# Mutating a nanobody against an oomycete phosphopantetheinyl transferase

The target is a 4'-phosphopantetheinyl transferase domain-containing protein from Oomycota, possibly just one domain of it. The site is a short helix and the loop after it, with strand residues alongside. The binder is a 120-residue nanobody, numbered sequentially rather than by an antibody scheme.

Target sequence: MAPRVFGVGVDVALVSRFERSFARFGERLLRRAFHPTEIAEFYARPSAERATFLASRWAVKEATFKAFQRYRVPFPEIHAVRRGLERPAVPTALPVTEHSKALRLQFSGETEALAKRLRLVEPHVSISHDGDYAVAYVLLQQEVDGELSETMTS

Starting nanobody: EVQLVESGGGLVQPGGSLRLSCTTSTSSKTILVMGWYRQAPGKQRELVASITDDGEKYYADSMKGRFTISRDNARNTVFLEMNNLTTEDTAVYYCNAVFLDRGDRLNQYWGQGTQVTVSS

Predicted structure:
Amino acid sequence: MAPRVFGVGVDVALVSRFERSFARFGERLLRRAFHPTEIAEFYARPSAERATFLASRWAVKEATFKAFQRYRVPFPEIHAVRRGLERPAVPTALPVTEHSKALRLQFSGETEALAKRLRLVEPHVSISHDGDYAVAYVLLQQEVDGELSETMTS
Amino acid sequence: EVQLVESGGGLVQPGGSLRLSCTTSTSSKTILVMGWYRQAPGKQRELVASITDDGEKYYADSMKGRFTISRDNARNTVFLEMNNLTTEDTAVYYCNAVFLDRGDRLNQYWGQGTQVTVSS
Repeated sequence: MAPRVFGVGVDVALVSRFERSFARFGERLLRRAFHPTEIAEFYARPSAERATFLASRWAVKEATFKAFQRYRVPFPEIHAVRRGLERPAVPTALPVTEHSKALRLQFSGETEALAKRLRLVEPHVSISHDGDYAVAYVLLQQEVDGELSETMTS
Repeated sequence: EVQLVESGGGLVQPGGSLRLSCTTSTSSKTILVMGWYRQAPGKQRELVASITDDGEKYYADSMKGRFTISRDNARNTVFLEMNNLTTEDTAVYYCNAVFLDRGDRLNQYWGQGTQVTVSS
């Protein structure tokens, strides 16, 4: 019952490109490519952070699209939210962060239905940015029934 | 039409505290984010704090540690607790809400503003 890697994606986006795109297209950019939750986060942030936010979320969408391999999933059906991390269960003498959040992928629409049919579980996403660059890594994992899967592949 | 009603402003001495509140007139629309902006005379309106529908909070750097935003979803009300006020906090404070309507249009609404004056 262990999940297996379904796909991995990485993408790098330029922050300055999104500064220019938002200045030129405004809210049309948001409505065409971004989920309502992302639009809420965009407006909730100070204006100085908004271009980096768009670049990072675009990189997540691109990385996710690559991780879906042959399936062509639409960007508005892919978004990320911050969720609180579970308390660490394994005892350690190392310091642990008392309160921490992690970025988690969510799917909507037909992408959500596809993810359920593929039995995708626990997708992982990580973002980093420095200067004019934002990068995202996405890992999609698939729960497979090893006994049934081996039987059906013959 | 959505209306935002602010209250809680007033005159306060430096070092004092105030609590602003803002209530929306409707419970039938999806509110994506509510927040507070301020505008001092001769300055541009600036973000103070905001909170999303799932509870994520954002603060302008100069307000961190002094101001706290919170919400009461049952009453469609957002609050701003302001502590350790200085004369530089004197401004009109505006409530802002971003709604997503039935046609997926983004709509922003502003309150009329409430005056906060910090003076000896």

All structures and outcomes here are model predictions, and none comes from an experiment.

At the start, the binder's CDR1 and CDR3 lay hydrophobic side chains along the target helix, between Pro36 and Ala44. In CDR2, Ser50 hydrogen-bonds to the backbone of target Ala44, Tyr58 hydrogen-bonds to target Glu41, and Glu56 pairs with target Lys101. Framework Leu47 rests against target Arg45 and Pro46. Each round mutates the binder's baseline, meaning the best design so far.

## Round 1: p.Asp104Asn and p.Gln108Phe

The p.Asp104Asn, p.Gln108Phe variant is predicted to be a much stronger binder than the starting design. Both positions are in CDR3. Gln108 only grazes target Tyr43, whereas Phe108 settles against it, and an aromatic ring is a natural partner for tyrosine. Position 104 stays marginal, trading a brush with target Arg31 for one with Pro36.

Elsewhere, binder Val33 reaches target Ala40, and binder Asp54 gains a salt bridge to target Arg82 and a backbone hydrogen bond to Lys101. Binder Glu56 loses its salt bridge, while binder Asp61 no longer crowds the similarly charged target Glu49. Phe108 is the likelier driver, though it is not tested alone. Both mutations enter the baseline.

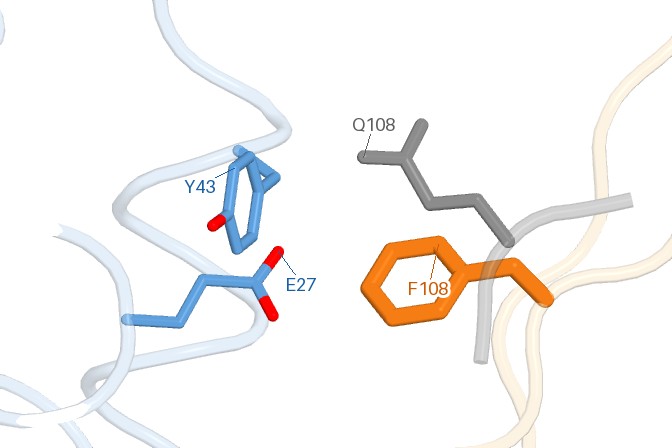
Close-up of p.Gln108Phe, with the old side chain in gray, the new one in orange, and target Glu27 and Tyr43 in blue. In every panel, a dashed line is a polar contact in that particular model; the discussion ignores those that don't recur across predictions.

## Round 2: p.Val98Ile

When p.Val98Ile is applied, contact with the target should strengthen. In CDR3, Val98 hardly reaches target Ala40, but Ile98 sits snugly against it. Alanine leaves room above the helix, and isoleucine's extra carbon plausibly fills it. Ile98 is carried forward.

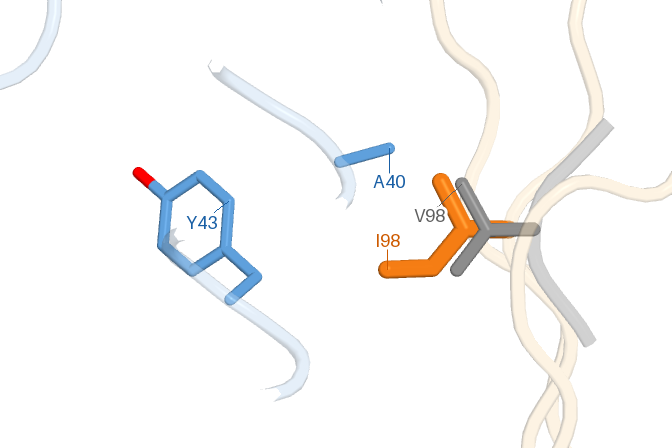
Position 98 with p.Val98Ile, beside target Ala40 and Tyr43.

## Round 3: p.Leu32Thr and p.Val33Ile

After p.Leu32Thr and p.Val33Ile, the binder is predicted to bind far more loosely. In CDR1, Leu32 covers target Thr37 and Ala40, and the shorter, more polar Thr32 holds neither. Ile33 keeps valine's contacts with target Ala40 and Ala44, but binder Ile98 comes away from Ala40. Lost hydrophobic cover is a reasonable explanation, although crowding by Ile33 could contribute. Neither mutation is kept.

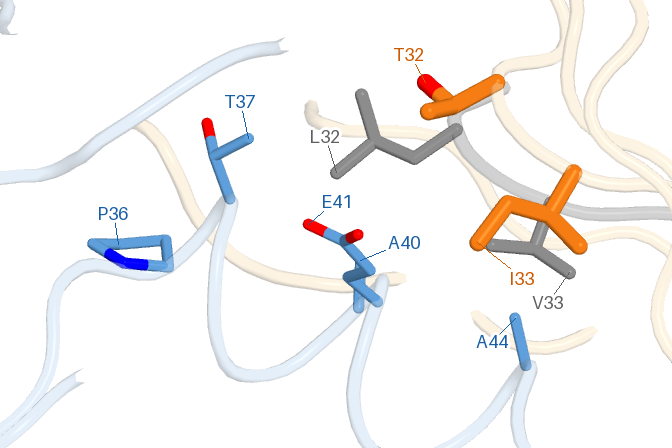
The p.Leu32Thr and p.Val33Ile mutations with target Pro36, Thr37, Ala40, Glu41 and Ala44.

## Round 4: p.Tyr58Leu and p.Asp101Ser

Once p.Tyr58Leu and p.Asp101Ser are in place, the binder is expected to bind much more loosely. In the baseline, CDR2's Tyr58 hydrogen-bonds to target Glu41 and Arg45 while lying against Ala44 and Arg45. Leucine has neither the ring nor the hydroxyl. CDR3's Asp101 has no lasting target contact, so suspicion falls on position 58, but the variant cannot be placed reliably enough to inspect. The baseline stands.

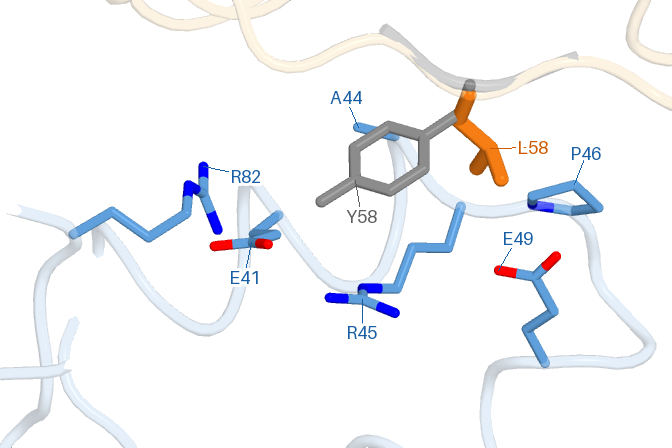
The p.Tyr58Leu variant overlaid on the baseline pose, near target Glu41, Ala44, Arg45 and Pro46.

## Round 5: p.Asp54Arg and p.Tyr58Leu

Together, p.Asp54Arg and p.Tyr58Leu are predicted to make the binder far looser than the baseline. Besides losing the tyrosine, this reverses a CDR2 charge. Asp54 pairs with target Arg82 beside Lys101, so arginine would bring a positive charge to an already positive patch. No dependable binding mode emerges, and either mutation could be responsible. Both are dropped.

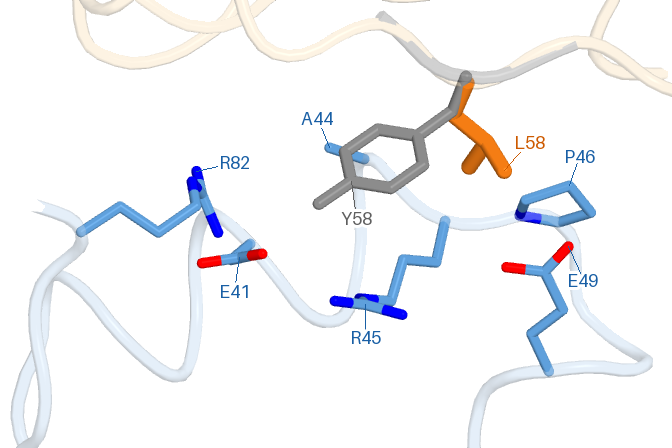
Position 58 with p.Tyr58Leu, superposed on the baseline pose among target Glu41, Ala44, Arg45 and Arg82.

## Round 6: p.Tyr59Gln

So, p.Tyr59Gln versus the baseline: the variant is predicted to bind more weakly. Tyrosine and glutamine at this CDR2 position both just skim target Pro46, so the contacts do not explain the drop. The ring may help support the binder's own structure. Tyr59 stays.

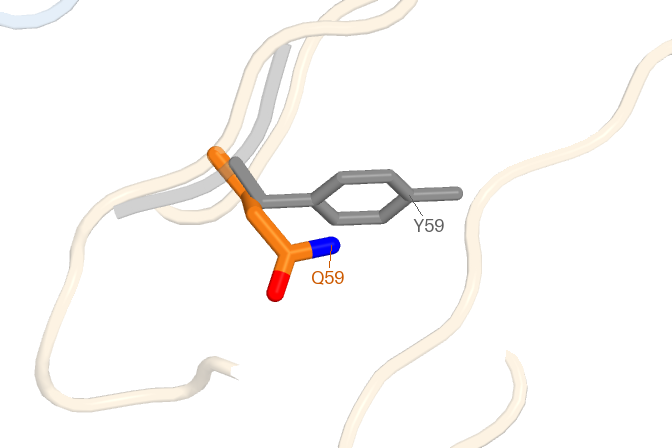
Close-up of p.Tyr59Gln, with no target residue near enough to draw.

## Round 7: p.Leu32Phe, p.Asp54Asn and p.Leu100Pro

The variant with p.Leu32Phe, p.Asp54Asn and p.Leu100Pro is modelled as a much weaker binder than the baseline. Phenylalanine adds bulk where Leu32 meets target Thr37 and Ala40. Asparagine removes the charge that pairs Asp54 with target Arg82. Proline constrains the CDR3 backbone where Leu100 rests on target Pro36. Any of these could hurt, and the placement is too uncertain to separate them. None is retained.

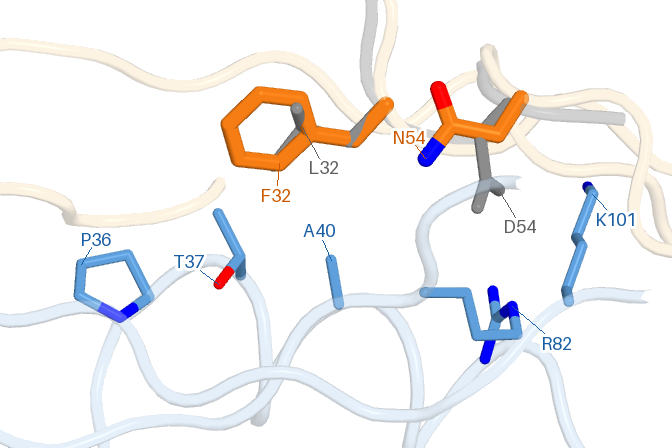
The p.Leu32Phe and p.Asp54Asn mutations laid onto the baseline pose, with target Thr37, Ala40, Arg82 and Lys101.

## Round 8: p.Asp54Phe, p.Tyr58Ile and p.Leu100Tyr

When p.Asp54Phe, p.Tyr58Ile and p.Leu100Tyr are applied, contact with the target should weaken sharply. Phe54 cannot form a salt bridge to target Arg82, Ile58 has no hydroxyl for target Glu41 or Arg45, and Tyr100 needs more room at target Pro36. Stripping polar groups from CDR2 is a plausible cause, but there is no trustworthy complex to check. The baseline is unchanged.

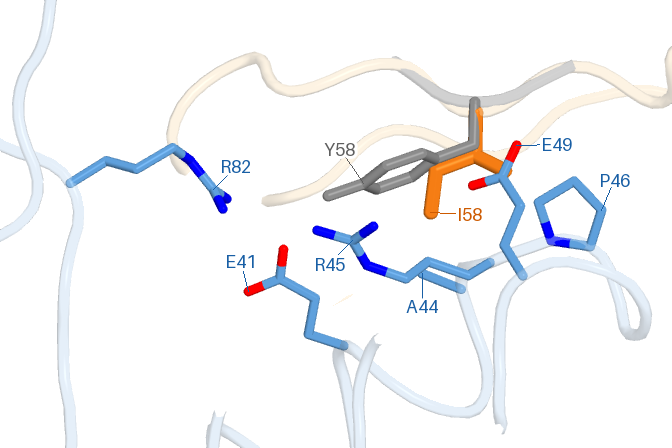
The p.Tyr58Ile mutation overlaid on the baseline pose, beside target Glu41, Ala44, Arg45 and Pro46.

## Round 9: p.Val33Asn, p.Tyr58Gln and p.Tyr59Phe

After p.Val33Asn, p.Tyr58Gln and p.Tyr59Phe, the binder is predicted to bind much more loosely. Asn33 puts a polar amide where valine meets the methyl groups of target Ala40 and Ala44. Gln58 can hydrogen-bond but lacks tyrosine's reach and flat face. Phe59, on the fringe by target Pro46, looks the mildest change. The variant finds no convincing orientation, so these readings are inferences. All three are discarded.

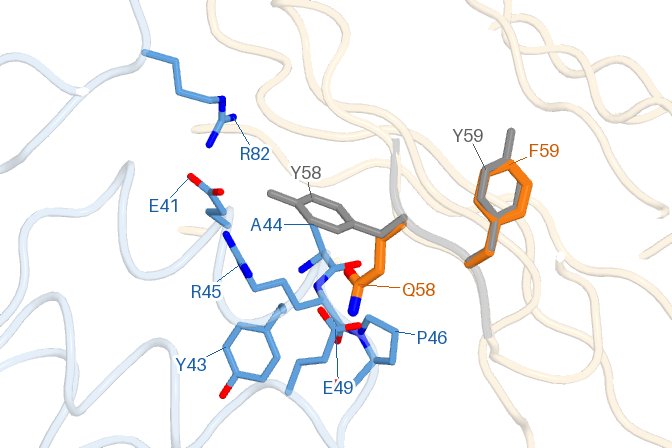
The p.Tyr58Gln and p.Tyr59Phe mutations superposed on the baseline pose, near target Glu41, Ala44, Arg45 and Pro46.

## Round 10: p.Phe99Leu

With p.Phe99Leu in place, the binder is expected to bind about as before. Although this CDR3 position lies between two contact residues, neither side chain engages the target consistently, which fits the neutral result. The baseline keeps Phe99.

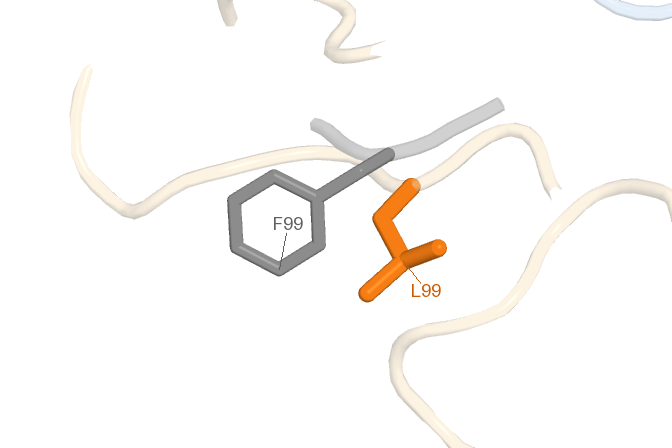
Close-up of p.Phe99Leu, with no target residue within drawing range.

## Round 11: p.Ser50Asn, p.Gly55Tyr and p.Asn107Ser

Combining p.Ser50Asn, p.Gly55Tyr and p.Asn107Ser is predicted to make the binder tighter than the baseline. In CDR2, Asn50 does what serine does, touching target Ala44 and hydrogen-bonding to its backbone. Tyr55 adds a glancing contact with target Lys101, where glycine has none. CDR3 position 107 stays out of the interface. These small differences do not clearly explain the gain, and no mutation can be credited alone. All three join the baseline.

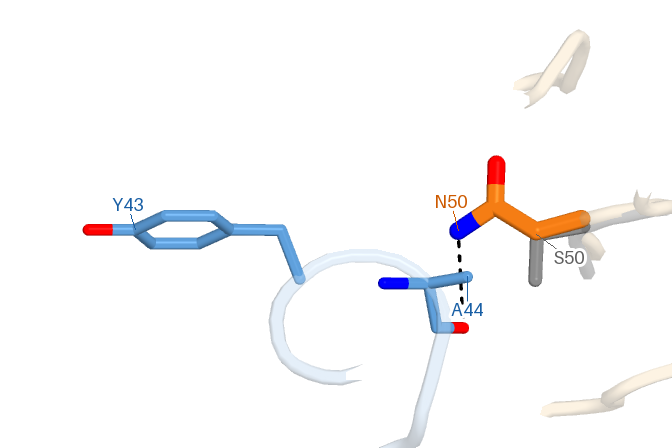
Position 50 with p.Ser50Asn, next to target Tyr43 and Ala44.

## Round 12: p.Tyr58Ile, p.Leu100Ala and p.Leu106Ser

So, p.Tyr58Ile, p.Leu100Ala and p.Leu106Ser versus the baseline: the variant is predicted to bind far more weakly. It also sits differently on the target. Tyr58 by now touches target Glu41, Ala44, Arg45 and Pro46, whereas Ile58 loses the hydrogen bonds and only brushes Ala40, Glu41 and Ala44.

In CDR3, Ala100 still meets target Pro36. Leu106 spans target Pro36, Ile39 and Ala40, but Ser106 keeps only Pro36 and hydrogen-bonds to the backbone of target Arg31 and Phe34. Those new bonds apparently cannot make up for what is lost. The baseline holds.

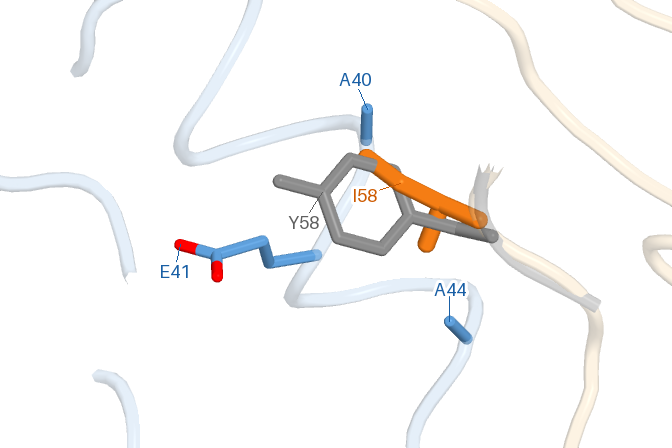
The p.Tyr58Ile mutation, with the old binder laid onto the new pose, by target Ala40, Glu41 and Ala44.

## Round 13: p.Gly103Ser

The p.Gly103Ser variant is predicted to be essentially no different from the baseline in binding. Neither residue makes a persistent target contact, and CDR3 seems to tolerate a small side chain here. Gly103 remains.

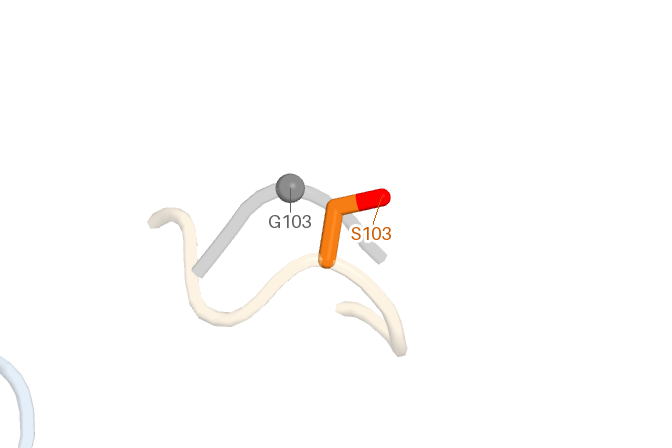
Close-up of p.Gly103Ser, with no target residue close enough to show.

## Round 14: p.Gly103Ser and p.Arg105Ser

When p.Gly103Ser and p.Arg105Ser are applied, contact with the target should persist largely unchanged. Both CDR3 positions stay clear of the target before and after, so the arginine's charge appears to contribute little. Neither is carried forward.

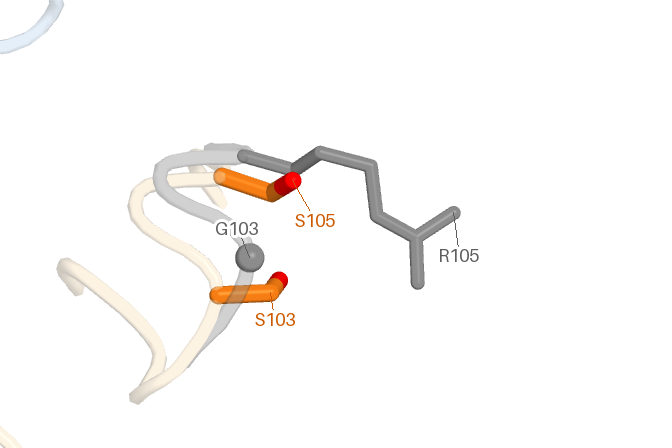
The p.Gly103Ser and p.Arg105Ser pair, with no target residue near enough to draw.

## Round 15: p.Tyr58Leu and p.Tyr59Trp

After p.Tyr58Leu and p.Tyr59Trp, the binder is predicted to bind more loosely. Leu58 still lies against target Ala44 and Arg45, but it loses the hydrogen bonds and no longer touches Glu41 or Pro46. Trp59 skims target Pro46 just as tyrosine does. Binder Leu106 also leaves target Pro36, and binder Asp61 approaches the negative target Glu49. Leucine seems to do only part of Tyr58's job, though Trp59 may share the blame. Both tyrosines stay.

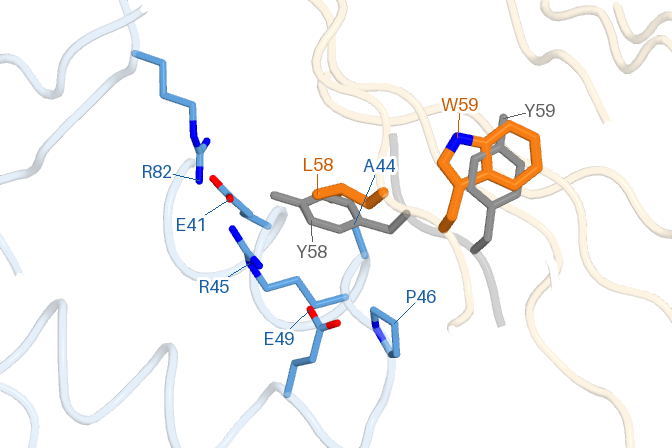
The p.Tyr58Leu and p.Tyr59Trp mutations with target Glu41, Ala44, Arg45, Pro46 and Glu49.

## Round 16: p.Tyr59Gly and p.Phe108Leu

Once p.Tyr59Gly and p.Phe108Leu are introduced, the binder is expected to bind much more loosely. Leu108 removes the ring that meets target Tyr43, and Gly59 removes a side chain whose replacement is already unfavorable in round 6. Both could matter, and the modelled complex is too uncertain to tell. Neither is kept.

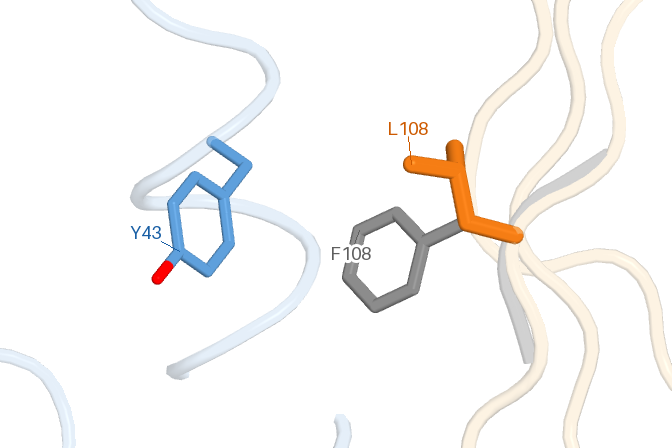
The p.Phe108Leu mutation overlaid on the baseline pose, beside target Tyr43.

## Round 17: p.Arg105Ser

On its own, p.Arg105Ser is expected to make the binder neither tighter nor looser. Position 105 remains out of contact, as in round 14. Neighboring Asn104 settles against target Pro36, without evident benefit. The baseline keeps Arg105.

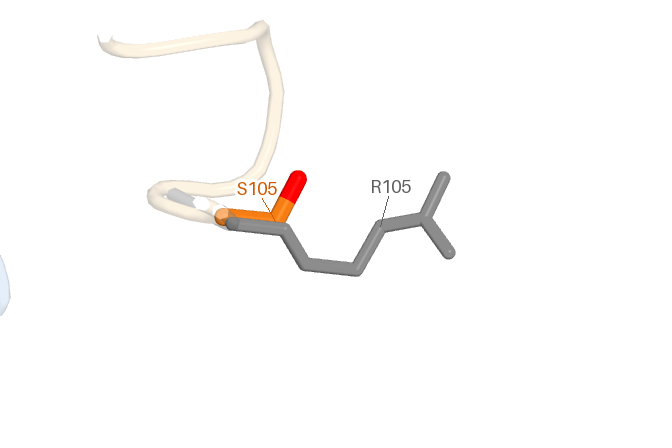
Close-up of p.Arg105Ser, with no target residue in drawing range.

## Round 18: p.Glu56Asp and p.Asn104Leu

So, p.Glu56Asp and p.Asn104Leu versus the baseline: the variant is predicted to bind more weakly. In this baseline, CDR2's Glu56 lies along target Arg82 and forms salt bridges with Arg82 and Lys101. The shorter Asp56 keeps the bridges but loses the close fit against Arg82, and its charge lands near target Glu41. Binder Asp54 also loses its bridge to Arg82, and binder Tyr58 fits less closely against Glu41.

Leu104, like asparagine, only grazes target Pro36. That points to position 56, though it is not tested alone. Both mutations are dropped.

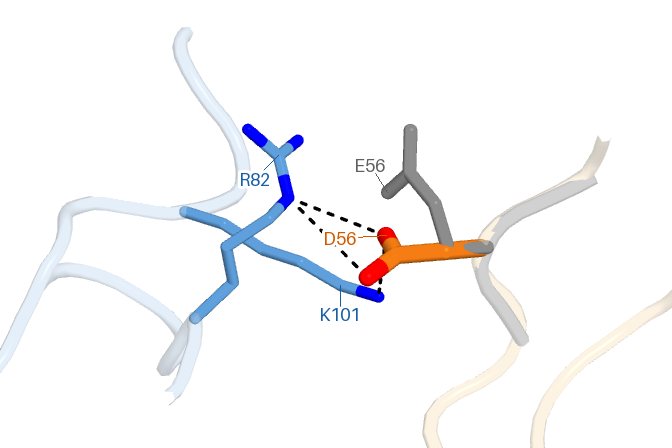
Position 56 with p.Glu56Asp, alongside target Arg82 and Lys101.

## The final design

The best design comes from round 11 and carries p.Ser50Asn, p.Gly55Tyr, p.Val98Ile, p.Asp104Asn, p.Asn107Ser and p.Gln108Phe. It is predicted to bind far better than the starting nanobody, with a confidently modelled interface.

Final sequence: EVQLVESGGGLVQPGGSLRLSCTTSTSSKTILVMGWYRQAPGKQRELVANITDDYEKYYADSMKGRFTISRDNARNTVFLEMNNLTTEDTAVYYCNAIFLDRGNRLSFYWGQGTQVTVSS

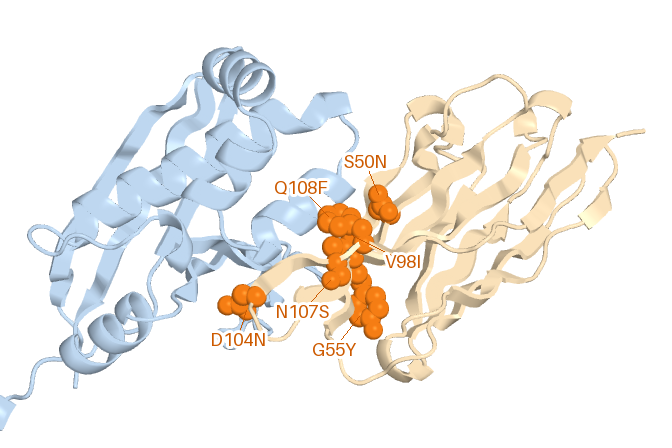
The whole final complex, with the target in pale blue, the binder in pale orange, and side chains that differ from the start as orange spheres.

## What this target wants

The predictions favor close hydrophobic cover of the target helix. Binder Leu32, Val33, Ile98 and Leu106 converge on target Ala40, Leu100 meets target Pro36, and aromatic Phe108 meets target Tyr43. Isoleucine over valine at 98 is the one gain traced to a single mutation.

At the helix's far end, they favor tyrosine at binder position 58, offering both a ring and hydrogen bonds to target Glu41 and Arg45. Every variant replacing it fares worse, although always with other mutations present. Binder Asn50 bonds to the target backbone at Ala44, and framework Leu47 covers target Pro46. The target's Arg82 and Lys101 suit acidic partners, with aspartate at binder position 54 and the longer glutamate at 56.

The predictions argue against shrinking the hydrophobic contacts or making them polar, removing the acid at 54, bringing negative charge near target Glu41, and replacing binder Tyr59 despite its slight contact. Binder positions 99, 103 and 105 tolerate the substitutions tried but offer no predicted gain.